The antibody Fv in this series covers a mostly helical surface of a bacterial DUF2452 domain-containing protein, where hydrophobic side chains lie among charged and polar ones. Every structure and binding effect described here is computed, and none is measured.

Target sequence: MSLKIKGILQKINFIETDMDLHKQILVSIPSHEKTEIKAIISRIADKKQQIHELRQKIKQIDEDEYNKIIAIENSVLTFRQIAKDKQFTQVNTLNESGVCFITFIDGTRLDCLVTAKEENGNWTVLTLEGETKEYPGELIK

Starting design: VH: QITLKESGPTLVKPTQTLTLTCTVSGFSLDSNLLHWIRQPPGKALEWLGVILNPGVKAYNAAFMSRLTITKDNSKNQVVLTMNNMDPVDTATYYCARQGNISSGMDYWGQGTLVTVSS VL: DIQMTQSPSSLSASVGDRVTITCKASQDIYKYLAWYQQKPGKAPKLLIYDASTRHTGVPDRFSGSGYGTDFTFTISSLQPEDIATYFCQQLSNLLHTFGQGTKLEIK

Predicted structure:
Amino acid sequence: MSLKIKGILQKINFIETDMDLHKQILVSIPSHEKTEIKAIISRIADKKQQIHELRQKIKQIDEDEYNKIIAIENSVLTFRQIAKDKQFTQVNTLNESGVCFITFIDGTRLDCLVTAKEENGNWTVLTLEGETKEYPGELIK
Amino acid sequence: QITLKESGPTLVKPTQTLTLTCTVSGFSLDSNLLHWIRQPPGKALEWLGVILNPGVKAYNAAFMSRLTITKDNSKNQVVLTMNNMDPVDTATYYCARQGNISSGMDYWGQGTLVTVSS
Amino acid sequence: DIQMTQSPSSLSASVGDRVTITCKASQDIYKYLAWYQQKPGKAPKLLIYDASTRHTGVPDRFSGSGYGTDFTFTISSLQPEDIATYFCQQLSNLLHTFGQGTKLEIK
């Protein structure tokens, strides 16, 4: 990954953090402040547009890296929908982005969503890169 | 009659910690963004940070490691703490209110000159 | 971070002149820009916010325009009391970056 793309990703992360703070401002102001509420909502929409534009810059620099980023975002949305619909009991923790993980018996971690436990004892997972993989269940804590 | 007033030491030795207090009246700290800004003599305004509540704050990255802003709504006070002061930190320090996100900083304190010298 | 560049750094003009100061942002800040007047030894005074909205009590000879990255502040007819340094500030994000200022003097 180039230094240019790392810099753009840092900017995106900052804007996402700033947007989250604006969301917290929105819930902290009185509900009768209608003009302020509209102003904050408009600012949040502008930040979403800024993130979109920065992602398009990544695409112009390195389309493969852009495609990886989009695949991860789609996987996060898919994870949230599957988790909501299926109520997986083996998913112990979701991070703030709704991405869960498994821990192997050697202590290593894989960010993924468990989509099935197969009759042969294997676990089927969806990775953040959008790949479906199988692992022997006896290797998973 | 909205007022803000900065108070604290006017002379600080290098390496010491600066603590400045902004005392406000005429508005509620609960729903207003409070900023600290400084201005070295003859130089541009330099934004330091903002606080609404403990979960909603932001700092200038250049000062983040040595800067803390806290708020005591019961005392109508916002406190700036800046560690490891250096002569280059000599400036007039202002607190300012941003009444809502759509406006600029509509009310400022008079400012306090802090000199950092041995 | 968003950098704000003002032009010119200093300006000399006669009473009655139209004065124009520009501010350029390093990225799109939409309309989220304020203009301040600062007289020597005093705190800054808010003149314009949201690029073009005058703050309460600000005379209509002061105006602002722009959107995105390029912003203009205008004094339509310079008065003696307008001698000051003028600052722009982006308010698009919570870092609230200031421009370096424009010192306005009487010719």

HC and LC mark residues of the antibody's heavy and light chains, and residues without either label belong to the target. Numbering is sequential along each chain.

## Design 1

What does HC V56Y do in CDR-H2? The starting design has no reliable placement on the target, so the valine's contacts are unknown.

Result: The design is predicted to bind worse, and the start remains the current lead. The variant cannot be placed reliably either, so no contact explains the loss.

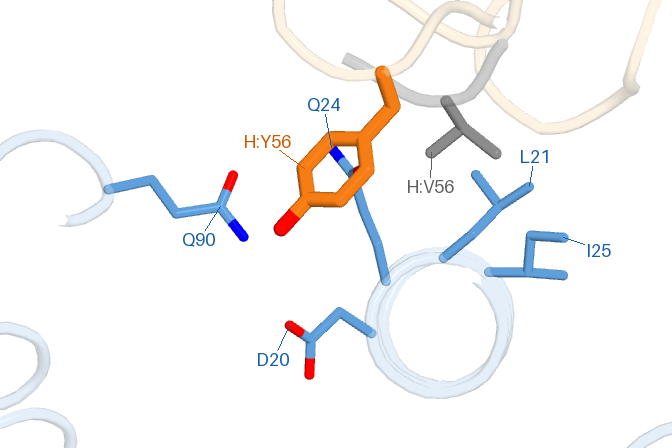
HC V56Y, with the old side chain in gray, the new one in orange, and target residues including L21, Q24 and I25 in blue. The close-ups each come from a single predicted structure, whose polar contacts are dashed; the discussion ignores those that don't recur across predictions.

## Design 2

How does HC G55E/I101N fare? It puts an acid in CDR-H2 and an amide in CDR-H3, at positions with no known partners in the current lead.

Result: It comes out behind in the prediction and is set aside. Its binding position is uncertain, and neither change can be singled out.

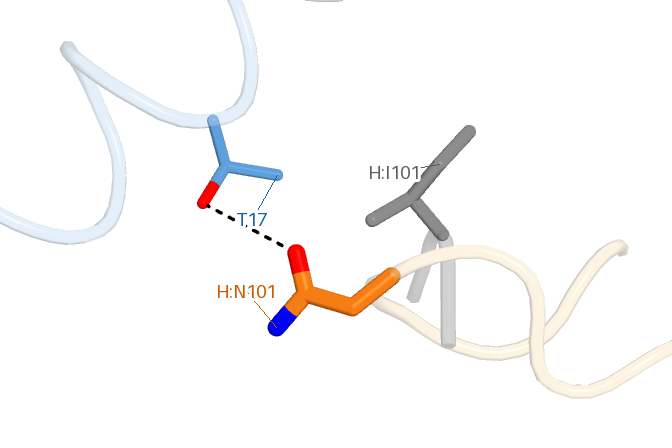
HC I101N near target T17, with the old binder laid onto the new pose.

## Design 3

What about HC I101D/LC L94G, which replaces hydrophobic side chains in CDR-H3 and CDR-L3 whose contacts are likewise unresolved?

Result: This pair is predicted to bind worse than the current lead. Losing hydrophobic surface may matter, but there is no dependable structure to confirm it.

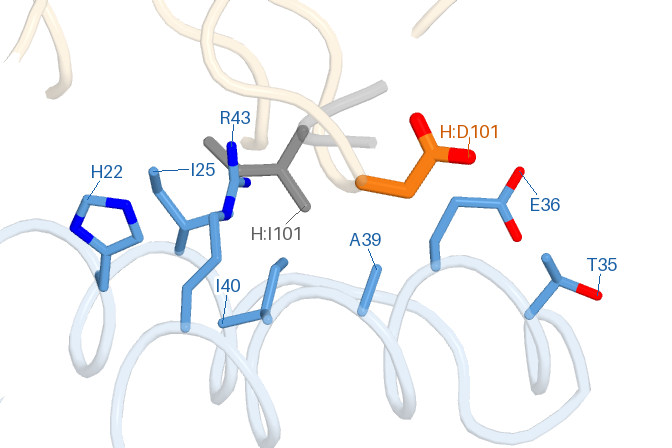
HC I101D among target H22, E36, I40 and R43.

## Design 4

What follows from LC Y30H/S92Q, in CDR-L1 and CDR-L3, where neither old residue has contacts that can be assigned?

Result: The design comes out about level in the prediction, and the start stays the current lead. How it sits on the target remains unclear.

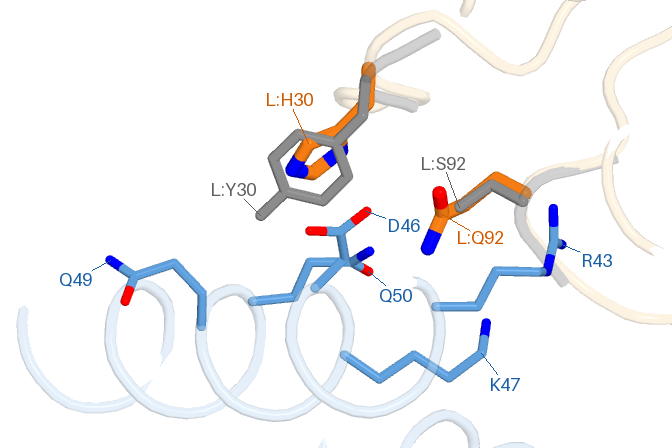
LC Y30H/S92Q beside target R43, D46, K47 and Q50.

## Design 5

How does HC L52F/LC N93S compare? It brings a ring into CDR-H2 and shortens a polar side chain in CDR-L3, again with the old contacts unknown.

Result: It is predicted to bind better and becomes the current lead, now with a credible position on the target. HC F52 rests against I25, S28 and I29, while LC S93 touches F14 and hydrogen-bonds to D18. A ring plausibly suits the isoleucines and a hydroxyl the aspartate, though the two effects are not separated.

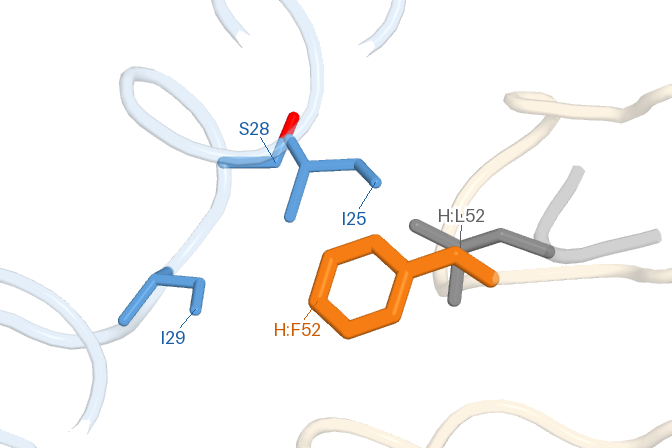
HC L52F with target I25, S28 and I29.

## Design 6

What happens with HC N100H/LC Y32R? HC N100, in CDR-H3, only grazes E36. LC Y32, in CDR-L1, lies against R43 and D46 and hydrogen-bonds to the latter.

Result: The design comes out far behind in the prediction and is dropped. It no longer settles convincingly on the target. An arginine beside R43 could be repelled, but the histidine may also contribute.

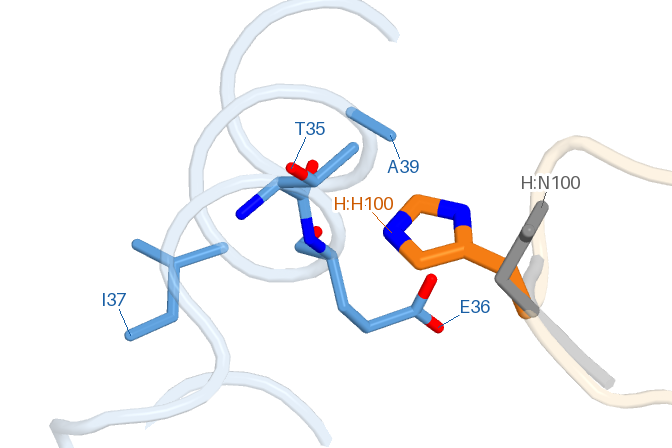
HC N100H near target T35, E36 and A39, with the variant laid onto the earlier pose.

## Design 7

What is the effect of HC L33F in CDR-H1, where the leucine just reaches I25?

Result: Predicted to bind better, this design becomes the current lead. HC F33 makes fuller contact with I25. The change stands alone, so it earns the credit, probably because the larger ring fills space beside this hydrophobic residue.

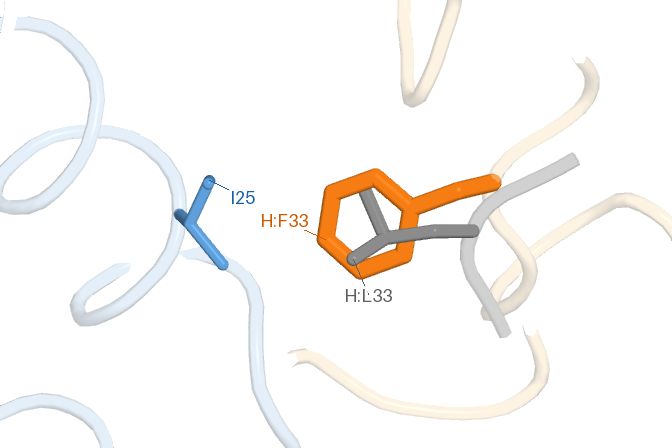
HC L33F beside target I25.

## Design 8

What do the aspartates of HC I101D/LC L91D do? HC I101 nestles among H22, E36, I40 and R43, with backbone hydrogen bonds to E36 and R43. The backbone of LC L91, in CDR-L3, also bonds to R43.

Result: The design is predicted to bind far worse, so the current lead stands. No trustworthy placement remains. Despite the nearby R43, an acid at HC 101 likely gives up hydrophobic packing and repels E36, although the share due to LC L91D is unknown.

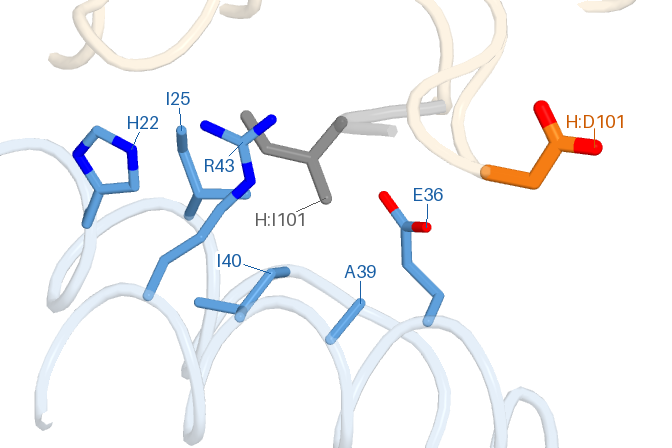
HC I101D among target H22, E36, I40 and R43, with the variant overlaid on the earlier pose.

## Design 9

Where does HC N100S/LC S93N land? In the current lead, HC N100 brushes E36 and LC S93 leans on F14.

Result: It is predicted to bind about as well and is not carried forward. HC S100 hydrogen-bonds to E36, while LC N93 only skims D18 and K47. Elsewhere HC V56 gains contact with L21, LC I2 leaves F14, and LC S92 loses its backbone bond to R43. These gains and losses may cancel.

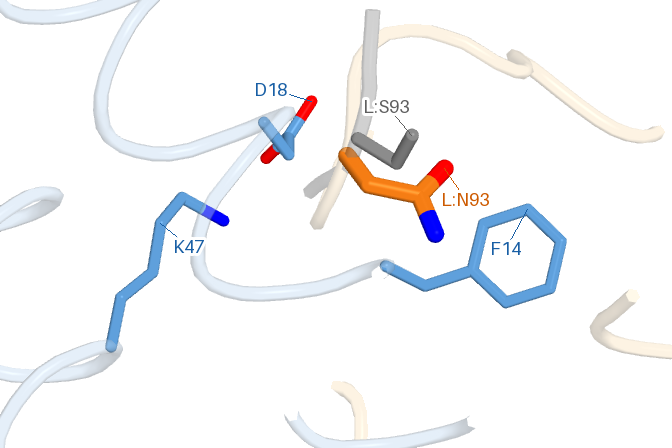
LC S93N with target F14, D18 and K47.

## Design 10

How does CDR-H3 respond to the aromatic pair HC N100Y/I101W? The asparagine lightly touches E36, and the isoleucine sits against H22, E36, I40 and R43.

Result: In the prediction it comes out far behind the current lead. Its contacts cannot be read reliably, but the rings may be too bulky for a loop whose backbone approaches the target so closely.

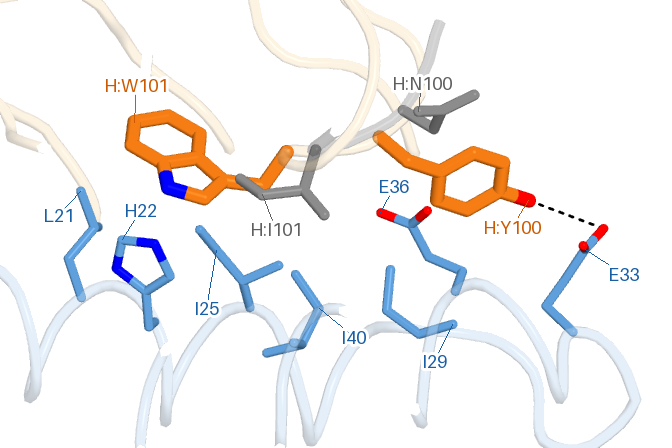
HC N100Y/I101W with target H22, I25, E36 and I40.

## Design 11

What does LC Y32V do by itself, given that the tyrosine lies along R43 and hydrogen-bonds to D46?

Result: This design is predicted to bind far worse and is discarded. The one change is enough to leave the complex ill defined, probably because a short, branched valine cannot cover R43 as a ring does.

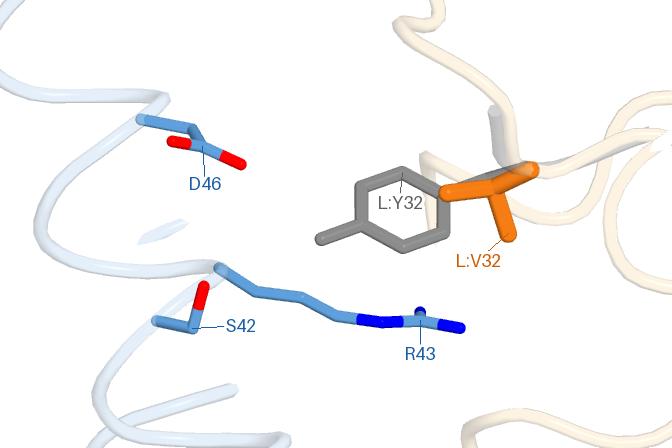
LC Y32V beside target S42, R43 and D46.

## Design 12

What if CDR-L1 takes LC Y30H/Y32K? LC Y30 contacts D46 and Q50 and hydrogen-bonds to the D46 backbone, while LC Y32 engages R43 and D46.

Result: The pair comes out far behind in the prediction, leaving the current lead in place. No clear binding arrangement emerges. Lysine removes the ring and brings positive charge near R43, a plausible cause, though the histidine's part is not isolated.

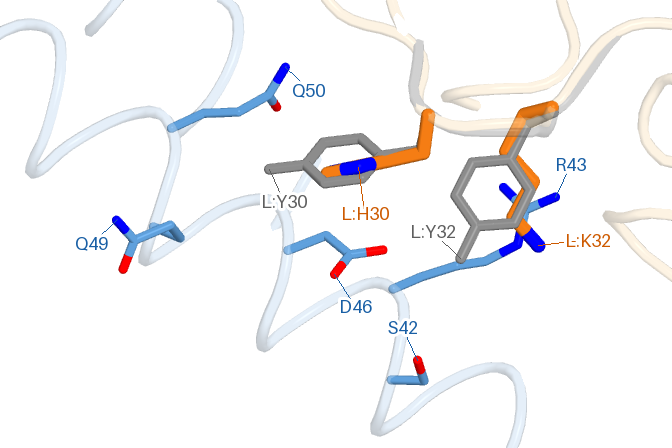
LC Y30H/Y32K near target R43, D46 and Q50, with the variant superimposed on the earlier pose.

## Design 13

What comes of LC S93G, which removes the small side chain resting on F14?

Result: It is predicted to bind worse and is not kept. LC G93 makes only glancing contact with D18, H22, R43 and K47, and HC I101 stops packing against E36. The lost F14 contact, perhaps together with a more flexible loop, is the likely cost.

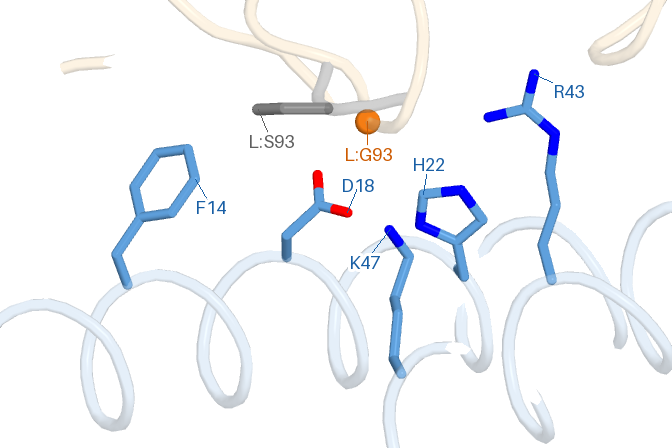
LC S93G among target F14, D18, H22, R43 and K47.

## Design 14

How does LC Y30E/Y32F turn out? LC Y30 lies against D46 and Q50, LC Y32 lies against R43, and both hydrogen-bond to D46.

Result: The prediction puts it roughly even with the current lead, which is retained. LC F32 still covers R43, suggesting that the ring matters more than the hydroxyl. LC E30 touches D46, bringing like charges together, while LC S93 gains a hydrogen bond to D18 that may compensate.

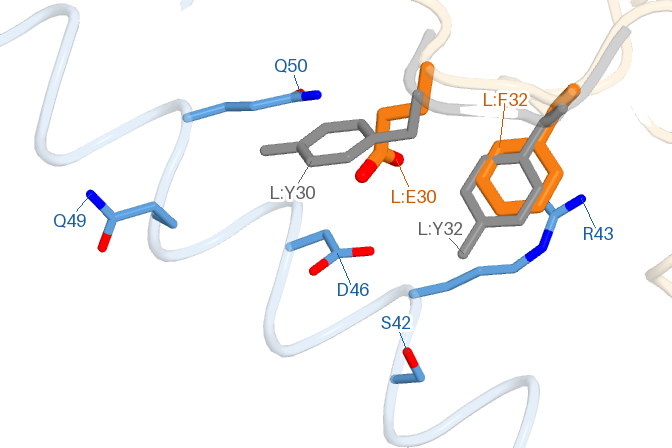
LC Y30E/Y32F with target R43, D46 and Q50.

## Design 15

What does LC S93Y/L95F do in CDR-L3, where both old residues touch F14?

Result: It comes out ahead in the prediction and becomes the current lead. LC Y93 spreads over F14, I15 and D18 and hydrogen-bonds to Q50, while LC F95 meets F14, T17 and L21. Broader coverage of this helix probably helps, but neither ring can be credited alone.

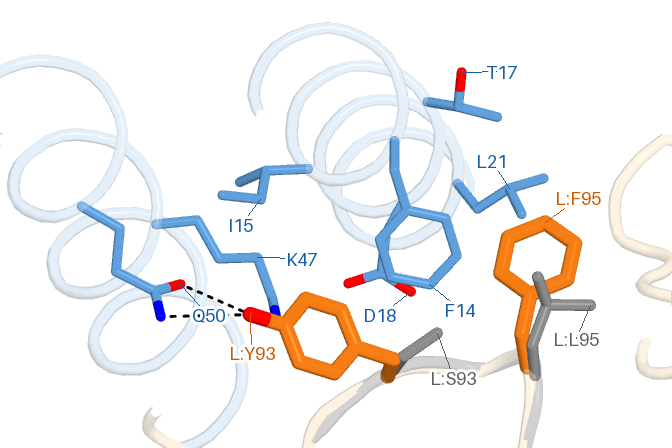
LC S93Y/L95F with target F14, I15, T17, D18, L21 and Q50.

## The overall best

Design 15 is the best of the series, carrying HC L33F/L52F and LC N93Y/L95F relative to the start. It is predicted to bind far better than the starting design, and its interface is modelled with moderate confidence.

Final design: VH: QITLKESGPTLVKPTQTLTLTCTVSGFSLDSNFLHWIRQPPGKALEWLGVIFNPGVKAYNAAFMSRLTITKDNSKNQVVLTMNNMDPVDTATYYCARQGNISSGMDYWGQGTLVTVSS VL: DIQMTQSPSSLSASVGDRVTITCKASQDIYKYLAWYQQKPGKAPKLLIYDASTRHTGVPDRFSGSGYGTDFTFTISSLQPEDIATYFCQQLSYLFHTFGQGTKLEIK

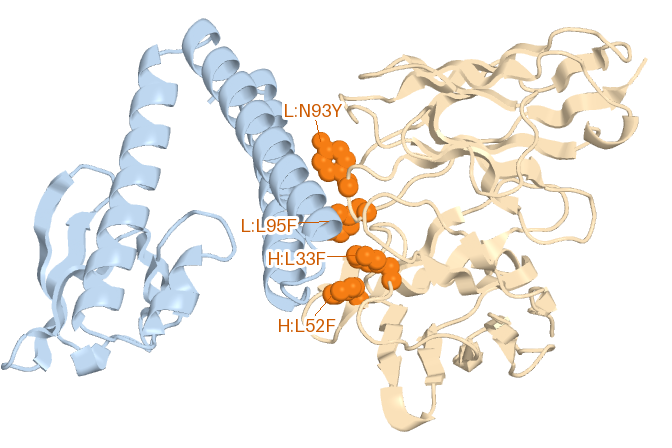
The whole final complex, with the target in pale blue, the binder in pale orange, and side chains that differ from the start as orange spheres.

## What does this target want from a binder?

The predictions favor aromatic side chains along the target's stretch from F14 to I29. Phenylalanine at HC 33, against I25, has the cleanest support. HC F52 over I25 and I29, and LC Y93 and LC F95 around F14, are supported by paired changes.

Around R43, they favor an uncharged ring at LC 32, either tyrosine or phenylalanine, and keeping isoleucine at HC 101, though that position is never changed alone. Backbone hydrogen bonds also carry the modelled interface, from HC I101 to E36 and R43, LC L91 and LC S92 to R43, and LC L94 to D18. LC 30 appears more tolerant.

The predictions argue against valine or a positive charge at LC 32, glycine at LC 93, and polar, acidic or very bulky residues at HC 101. Nor do they favor rings everywhere, since tyrosine at HC 56 comes out behind when tried in the starting design.